Interviewer: The starting design is an antibody Fv, numbered sequentially along each chain: VH: QVQLVQSGAEVKKPGSSVKVSCKASGGTLSDYKYHWVRQAPGQGLEWMGGINPFWDIADYNQRFKGRVTITADESTSTAYMELSSLRSEDTAVYYCARAGPNPLTVRVMEYWGQGTLVTVSS VL: DIVMTQTPLSLSVTPGQPASISCRSSQSLLDSYDLYTLHWYLQKPGQSPQLLIYFASNRASGVPDRFSGSGSGTDFTLKISRVEAEDVGVYYCMQKRQGLSTFGQGTKLEIK

Its target is a DUF1902 domain-containing protein from Hyphomicrobiales: MIRHAVIRCAWDNDAGVWFVQETDIPGLMTEAPTLDALRRKLPIMIRDLDAFASGTEVELDLIAHAHERIRFEAA

Co-folded model of the target and the binder:
């Protein structure tokens, strides 16, 4: 059957990157300046961890969140 | 205190199967990949395969061509390797190994069992 | 498959003298983490293998600093700056690339 793996991404404001904060894939640590760039890196980086056998189909649930507090003031 | 304790030596006849156990302590079984490596007398090391117990997915060296089955049992914290259709050239010491705990060492066979001698003779 | 070639296959070394072991791969071992997936193991007589060096140059816990690893691409070297009697055994390089794990043939180190 198809395996499902979760990859939770967070924004690091100091470094200016999205990074893998939490995941079902042990040892997956990476970052990128955009979510699209991060997404493109993941397949090769996961392969290099040897988490899955050749021929295994895995669905990746890429979950990213951003928190922002804004204050409306008269200009 | 990671320890990998393997089952005892076995003597087998050609055509039979052997199942070697590797009981792990010092961590949760499903947090780490386990590997099996064998060494024939006077020979080098040969990787047989490994298992990621969290995913219950094993990966195999194709040289064994479906003769090897690697499994893990969370309830007993034990990994297993079964080699079928035994031949005399399968006489070897069989080692289990576990990945390390750190981001780099999770990809490395850091801890090793004591080895299990399997002798295949008629 | 990636072929691993170790040289020499045997060394006889006077205690206190240096030793050097070469490991060459048929393909680059650089991965997507910018790490060389080349590891060194020592098997002392009658013992299980033990990790010495991981990712080409990182010493494993408890390994003396007289052991060092270097190299890149396809060419890697294990050096022992001053060989001691306890260093006797067989040294293996090992690669892991794309799910394939391959050991070199081994280098037997003896004291003479």
């Amino acid at each position: 059957m198809i395996r499902h793996a979760v990859i939770r991404c967070a924004w690091d404001n100091d470094a200016g990157v999205w990074f893998v904060q939490e995941t079902d894939i042990p040892g997956l640590m990476t970052e990128a300046p955009t979510l699209d760039a991060l997404r493109r890196k993941l397949p090769i980086m996961i392969r290099d961890l040897d988490a899955f056998a050749s021929g295994t189909e895995v669905e990746l649930d890429l979950i990213a969140h951003a928190h922002e507090r804004i204050r409306f003031e008269a200009a | 205190q990671v320890q990998l304790v393997q089952s005892g030596a076995e003597v087998k006849k050609p055509g039979s199967s052997v199942k070697v156990s590797c009981k792990a302590s010092g961590g949760t079984l499903s947090d780490y990949k386990y590997h099996w490596v064998r060494q024939a007398p006077g020979q080098g090391l040969e990787w047989m395969g490994g298992i990621n117990p969290f995913w219950d997915i094993a990966d195999y060296n194709q040289r064994f061509k479906g003769r090897v089955t690697i499994t893990a049992d969370e309830s007993t914290s034990t990994a297993y390797m079964e080699l079928s259709s035994l031949r005399s050239e399968d006489t070897a010491v069989y080692y289990c190994a576990r990945a390390g705990p750190n981001p780099l060492t999770v990809r490395v066979m850091e801890y090793w069992g004591q080895g299990t001698l399997v002798t295949v003779s008629s | 498959d990636i072929v691993m070639t170790q040289t020499p296959l045997s060394l006889s070394v006077t205690p206190g003298q240096p030793a050097s072991i070469s490991c060459r791969s048929s393909q680059s071992l650089l991965d997507s983490y910018d790490l060389y997936t080349l590891h060194w193991y020592l098997q002392k007589p009658g013992q299980s293998p033990q990790l010495l060096i991981y990712f080409a140059s990182n010493r494993a816990s408890g390994v003396p600093d007289r052991f060092s690893g270097s190299g890149s691409g396809t060419d890697f070297t294990l050096k022992i700056s001053r060989v001691e009697a306890e260093d006797v055994g067989v040294y293996y390089c090992m690669q892991k690339r794309q799910g394939l794990s391959t050991f070199g043939q081994g280098t037997k180190l003896e004291i003479k």

How does the antibody sit?

Designer: The structures and every effect on binding are computational predictions, not measurements. I label antibody residues VH or VL, so unlabelled ones are the target's.

In CDR-H2, VH Trp55 lies against Arg3, His4, Ala5, Asp24 and Phe52, while VH Ile57 and VH Asp59 meet Ala53. In CDR-L1, VL Ser32 and VL Tyr33 rest on the helix bearing Met45, Asp48 and Leu49, which VH Arg107 also reaches. The target's Asp50 forms a salt bridge with VL Lys96 and hydrogen bonds with VH Lys33 and VL Gly99.

Interviewer: Does VH p.Asp59Leu / VL p.Tyr33Asn / VL p.Gln98Lys compromise binding relative to the start?

Designer: Yes, severely, by prediction, and no reliable pose emerges. Asparagine probably cannot cover Met45, Asp48 and Leu49 as VL Tyr33 does, though the other mutations may share the blame.

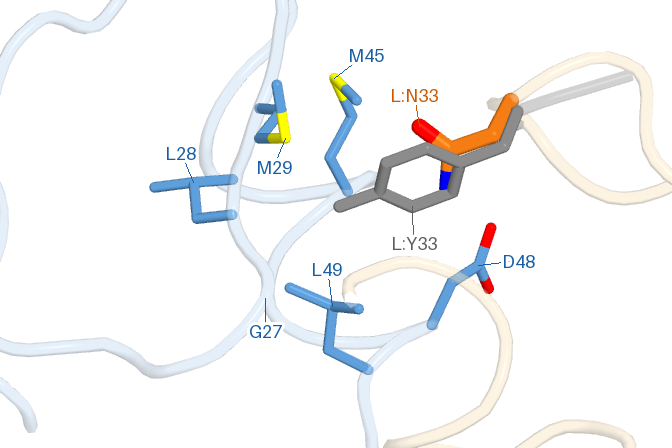
VL p.Tyr33Asn near Met45, Asp48 and Leu49, with the old side chain gray, the new one orange and target residues blue. In every panel, a dashed line is a polar contact in that particular model; some don't hold up in repeat predictions, and the text doesn't count them.

Interviewer: Does VH p.Phe54Tyr / VH p.Ala58Ser / VL p.Tyr33Leu leave binding unchanged?

Designer: No, predicted binding goes down. VL Leu33 still lies on the helix but lacks the hydrogen bond to the Met45 backbone. VH Tyr54 gains a bond to Asp24, and VH Ser58 stays peripheral. Losing the flat ring at VL 33 may outweigh that gain.

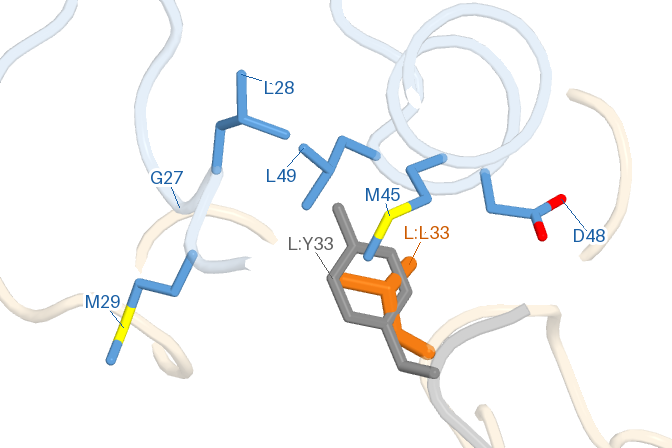
VL p.Tyr33Leu beside Met45, Asp48 and Leu49.

Interviewer: Would dropping VH p.Asn52Phe / VH p.Trp55Tyr / VL p.Asp31Asn mean missing a better binder?

Designer: No, computed binding declines sharply, with no dependable placement. Neutralizing VL Asp31 should ease repulsion from Asp48, so I suspect CDR-H2, where the broad tryptophan shrinks and a bulky ring arrives beside Ala51.

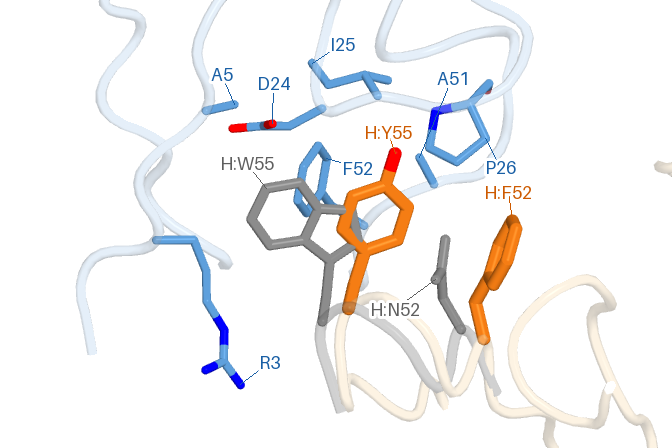
VH p.Trp55Tyr and VH p.Asn52Phe near Arg3, Asp24, Ala51 and Phe52.

Interviewer: Is VH p.Asn52Val / VH p.Ala58Tyr / VL p.Tyr33Lys a weaker or stronger partner?

Designer: Far weaker, the prediction suggests, and its pose is uncertain. VL Lys33 would bring a charge against nonpolar Met45 and Leu49, a plausible cost that I cannot separate from the VH mutations.

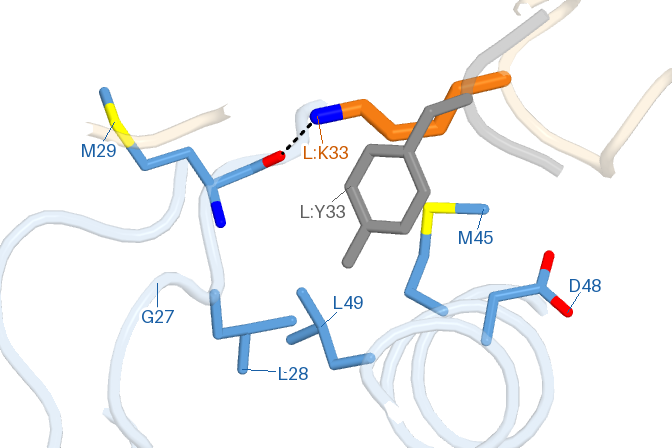
VL p.Tyr33Lys with Met45, Asp48 and Leu49.

Interviewer: Does VH p.Asn52Gln / VL p.Ser32Leu / VL p.Tyr33His compromise binding?

Designer: Yes, the expected loss is large, and there is no trustworthy pose to inspect. VL Leu32 lacks the hydroxyl that bonds to Asp48, and VL His33 offers the helix a smaller, more polar ring. Either could matter. The start remains the working design.

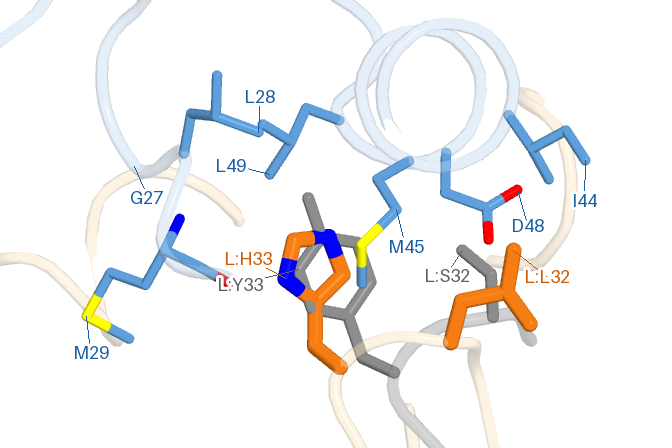
VL p.Tyr33His and VL p.Ser32Leu near Ile44, Met45, Asp48 and Leu49.

Interviewer: Does VH p.Ile57Thr leave binding unchanged?

Designer: No, predicted binding goes up. Isoleucine presses against Arg3, Phe52 and Ala53, whereas threonine keeps only Ala53 and hydrogen-bonds to its backbone. VH Asn52 also gains a bond to the Ala51 backbone, so this target loop seems to suit small polar partners. This becomes the working design.

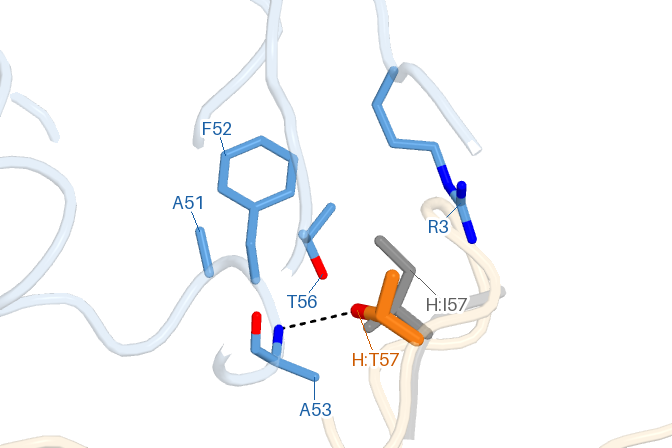
VH p.Ile57Thr among Arg3, Phe52 and Ala53.

Interviewer: If I drop VH p.Asp31Asn / VH p.Asp59Met / VL p.Tyr33Phe, do I miss a better binder?

Designer: No, modelled binding declines. VL Phe33 keeps the helix packing without the Met45 hydrogen bond, and VH Asn31 makes no lasting contact. VH Met59 trades a bond to the Ser54 backbone for contact with Asp50, while VH Thr57 loses its hold on Ala53. That last change may be the costly one.

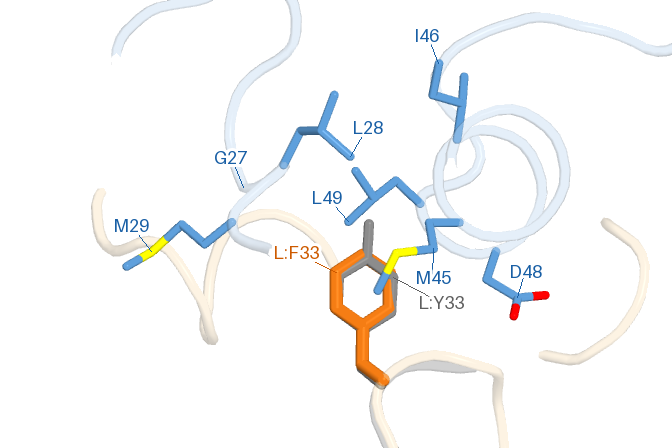
VL p.Tyr33Phe beside Met45, Asp48 and Leu49.

Interviewer: Is VH p.Asp31Asn / VL p.Tyr33Phe / VL p.Leu100Gln a weaker or stronger partner?

Designer: Stronger, by prediction, and all three mutations carry forward. VL Phe33 again covers the helix, so the tyrosine hydroxyl looks dispensable. Neither VH 31 nor VL 100 steadily touches the target before or after, so the contacts don't explain the gain. The advantage over the previous candidate could come from keeping VH Asp59, adding VL Gln100, or both.

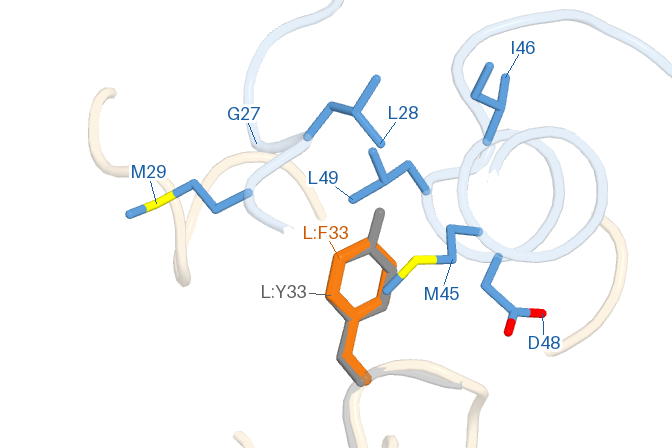
VL p.Tyr33Phe with Met45, Ile46, Asp48 and Leu49.

Interviewer: Does VH p.Trp55Asn compromise binding relative to this working design?

Designer: Yes, predicted binding falls steeply. Asparagine keeps the backbone bond to Arg3 and the Phe52 contact, and even adds a bond to the Ala51 backbone. But the packing against Arg3, His4, Ala5 and Asp24 disappears. As a lone mutation, it is good evidence that the indole's broad surface matters.

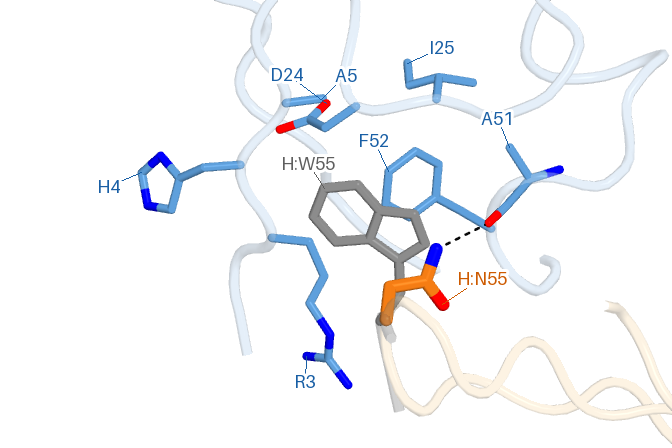
VH p.Trp55Asn among Arg3, His4, Ala5, Asp24 and Phe52.

Interviewer: Does VL p.Gln98Thr leave binding unchanged?

Designer: Yes, computed binding is about the same. Glutamine only brushes Arg47, Asp50 and Ser54, and threonine makes no persistent contact, so there seems little to lose. The working design keeps glutamine.

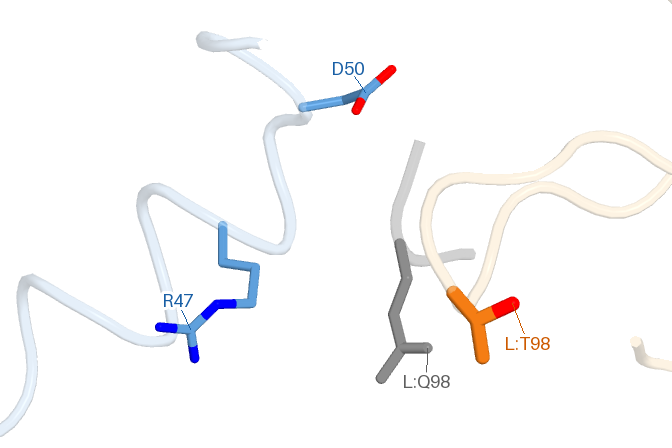
VL p.Gln98Thr near Arg47 and Asp50.

Interviewer: Would leaving VH p.Phe54Lys off the panel mean missing a better binder?

Designer: Yes, keep it, as it is predicted to bind better. Phenylalanine merely grazes Asp24, whereas lysine lies against it and hydrogen-bonds to its backbone. A positive charge may also suit that acidic neighbor. VH Trp55 shifts too, exchanging packing on His4 and Ala5 for Ile25 and a bond to the His4 backbone. Lysine joins the working design.

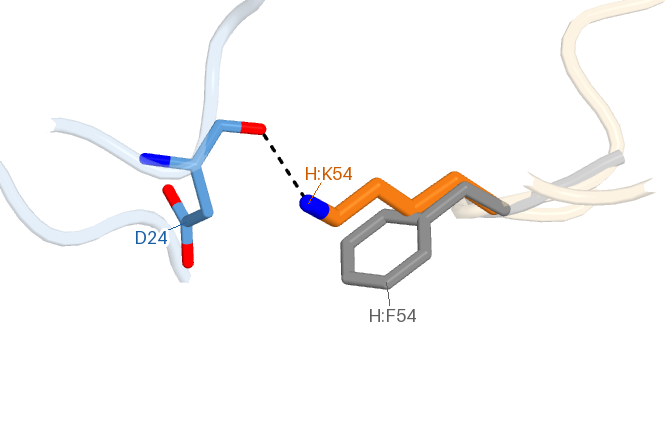
VH p.Phe54Lys beside Asp24.

Interviewer: Is VL p.Gln98Glu a weaker or stronger partner?

Designer: Apparently neither, in the prediction. Glutamine skims Asp50 and Ser54, and glutamate only Ser54, which fits a position at the rim. The working design stands.

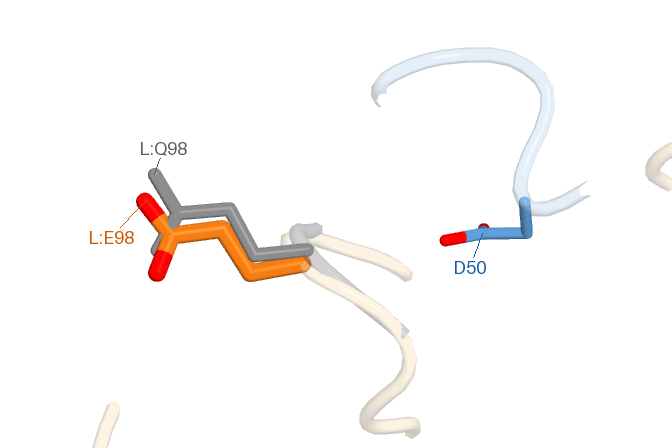
VL p.Gln98Glu near Asp50.

Interviewer: Does VH p.Asn52Arg / VH p.Lys54Asp / VL p.Ser32Trp compromise binding?

Designer: Yes, it is expected to bind less well. VL Trp32 reaches Lys41 but gives up serine's hydrogen bonds to Asp48. VH Arg52 bonds to the backbone of Asp50 instead of Ala51, and VH Asp54 leaves Asp24 for Arg3, which VH Trp55 releases. Any of these losses could contribute.

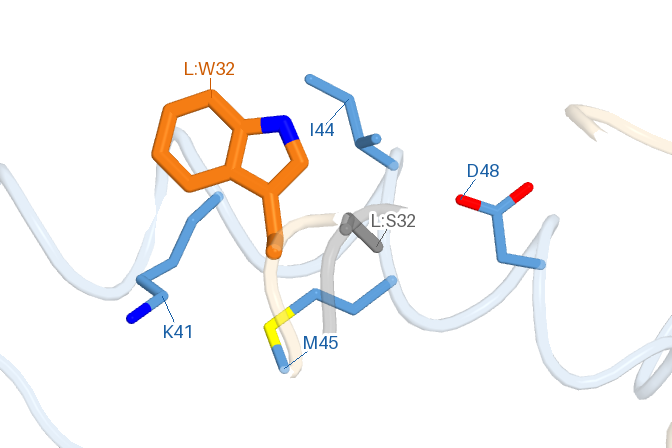
VL p.Ser32Trp with Lys41, Ile44, Met45 and Asp48.

Interviewer: Does VH p.Trp55Arg / VL p.Asp31Asn / VL p.Ser32Val leave binding unchanged?

Designer: No, modelled binding drops a long way, without a credible pose. VH Arg55 would replace the indole with a positive charge near Arg3, and VL Val32 has no hydroxyl for Asp48. Both are plausible causes.

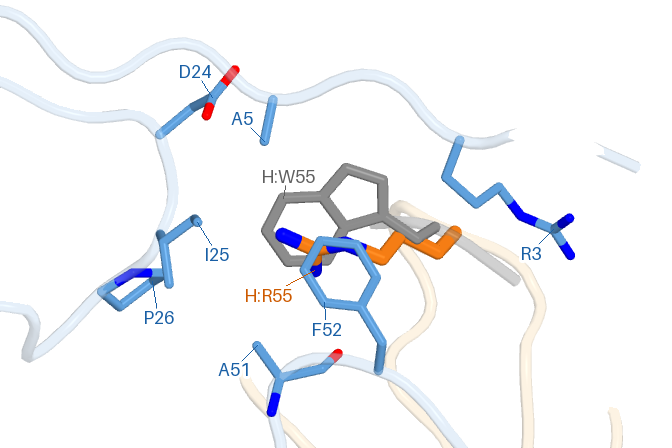
VH p.Trp55Arg, laid onto the earlier design's pose, near Arg3, Asp24, Ile25 and Phe52.

Interviewer: Would dropping VH p.Tyr34Phe / VH p.Lys54His / VH p.Asp59Met mean missing a better binder?

Designer: Yes, predicted binding improves, so it becomes the working design. VH Met59 lies against Asp50 and Ala53, giving up aspartate's bonds to Ser54. VH His54 lets go of Asp24, but VH Asn31 now bonds to that residue's backbone and meets Pro26. VH 34 stays out of contact. No single mutation earns the credit, and since VH Met59 also appears in a losing candidate, its surroundings probably matter.

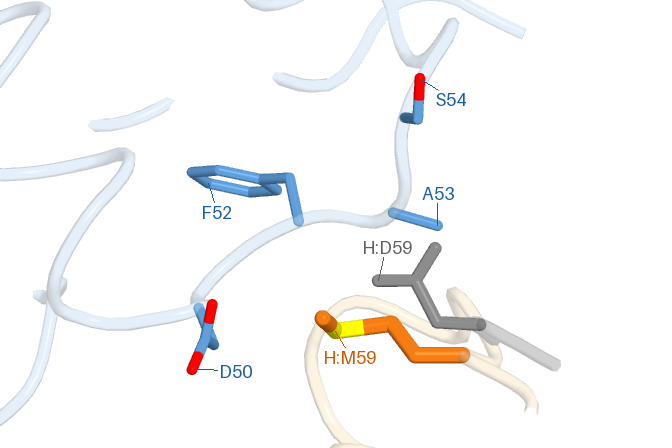
VH p.Asp59Met near Asp50, Ala53 and Ser54.

Interviewer: Which design comes out best overall?

Designer: That one, with far better predicted binding than the start. It carries VH p.Asp31Asn / VH p.Tyr34Phe / VH p.Phe54His / VH p.Ile57Thr / VH p.Asp59Met / VL p.Tyr33Phe / VL p.Leu100Gln.

Its sequence is: VH: QVQLVQSGAEVKKPGSSVKVSCKASGGTLSNYKFHWVRQAPGQGLEWMGGINPHWDTAMYNQRFKGRVTITADESTSTAYMELSSLRSEDTAVYYCARAGPNPLTVRVMEYWGQGTLVTVSS VL: DIVMTQTPLSLSVTPGQPASISCRSSQSLLDSFDLYTLHWYLQKPGQSPQLLIYFASNRASGVPDRFSGSGSGTDFTLKISRVEAEDVGVYYCMQKRQGQSTFGQGTKLEIK

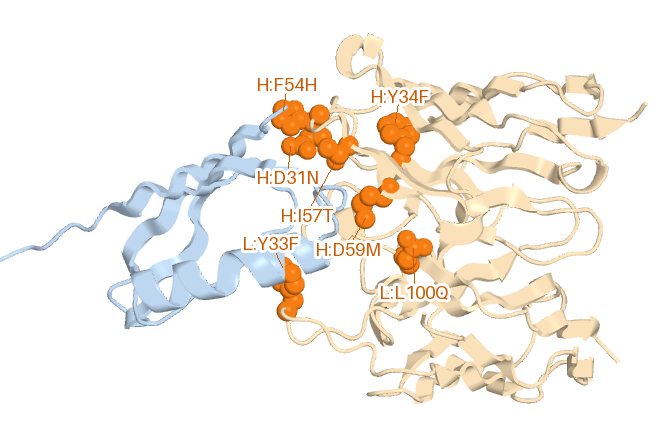
The whole final complex, with the target pale blue, the binder pale orange and side chains that differ from the start as orange spheres.

Interviewer: What does this target want from a binder?

Designer: The predictions favor tryptophan at VH 55, spread over the Arg3 strand and Phe52, and a small hydrogen-bonding threonine at VH 57, facing the Ala53 backbone. Single mutations support both. Combined mutations suggest phenylalanine or tyrosine at VL 33 against Met45 and Leu49, with serine at VL 32 for Asp48. VH Lys33, VL Lys96 and VL Gly99 around Asp50, and VH Arg107 on the helix, also carry the modelled interface, though no candidate tests them.

There is more freedom elsewhere. Lysine beats phenylalanine at VH 54, yet histidine serves in a design where VH Asn31 reaches Asp24. VH 59 can take aspartate or methionine depending on context, and VL 98 tolerates threonine or glutamate.

The predictions argue against replacing VH Trp55 and, less directly, against polar, charged or aliphatic residues at VL 33, bulkier nonpolar ones at VL 32, and changes to VH Asn52.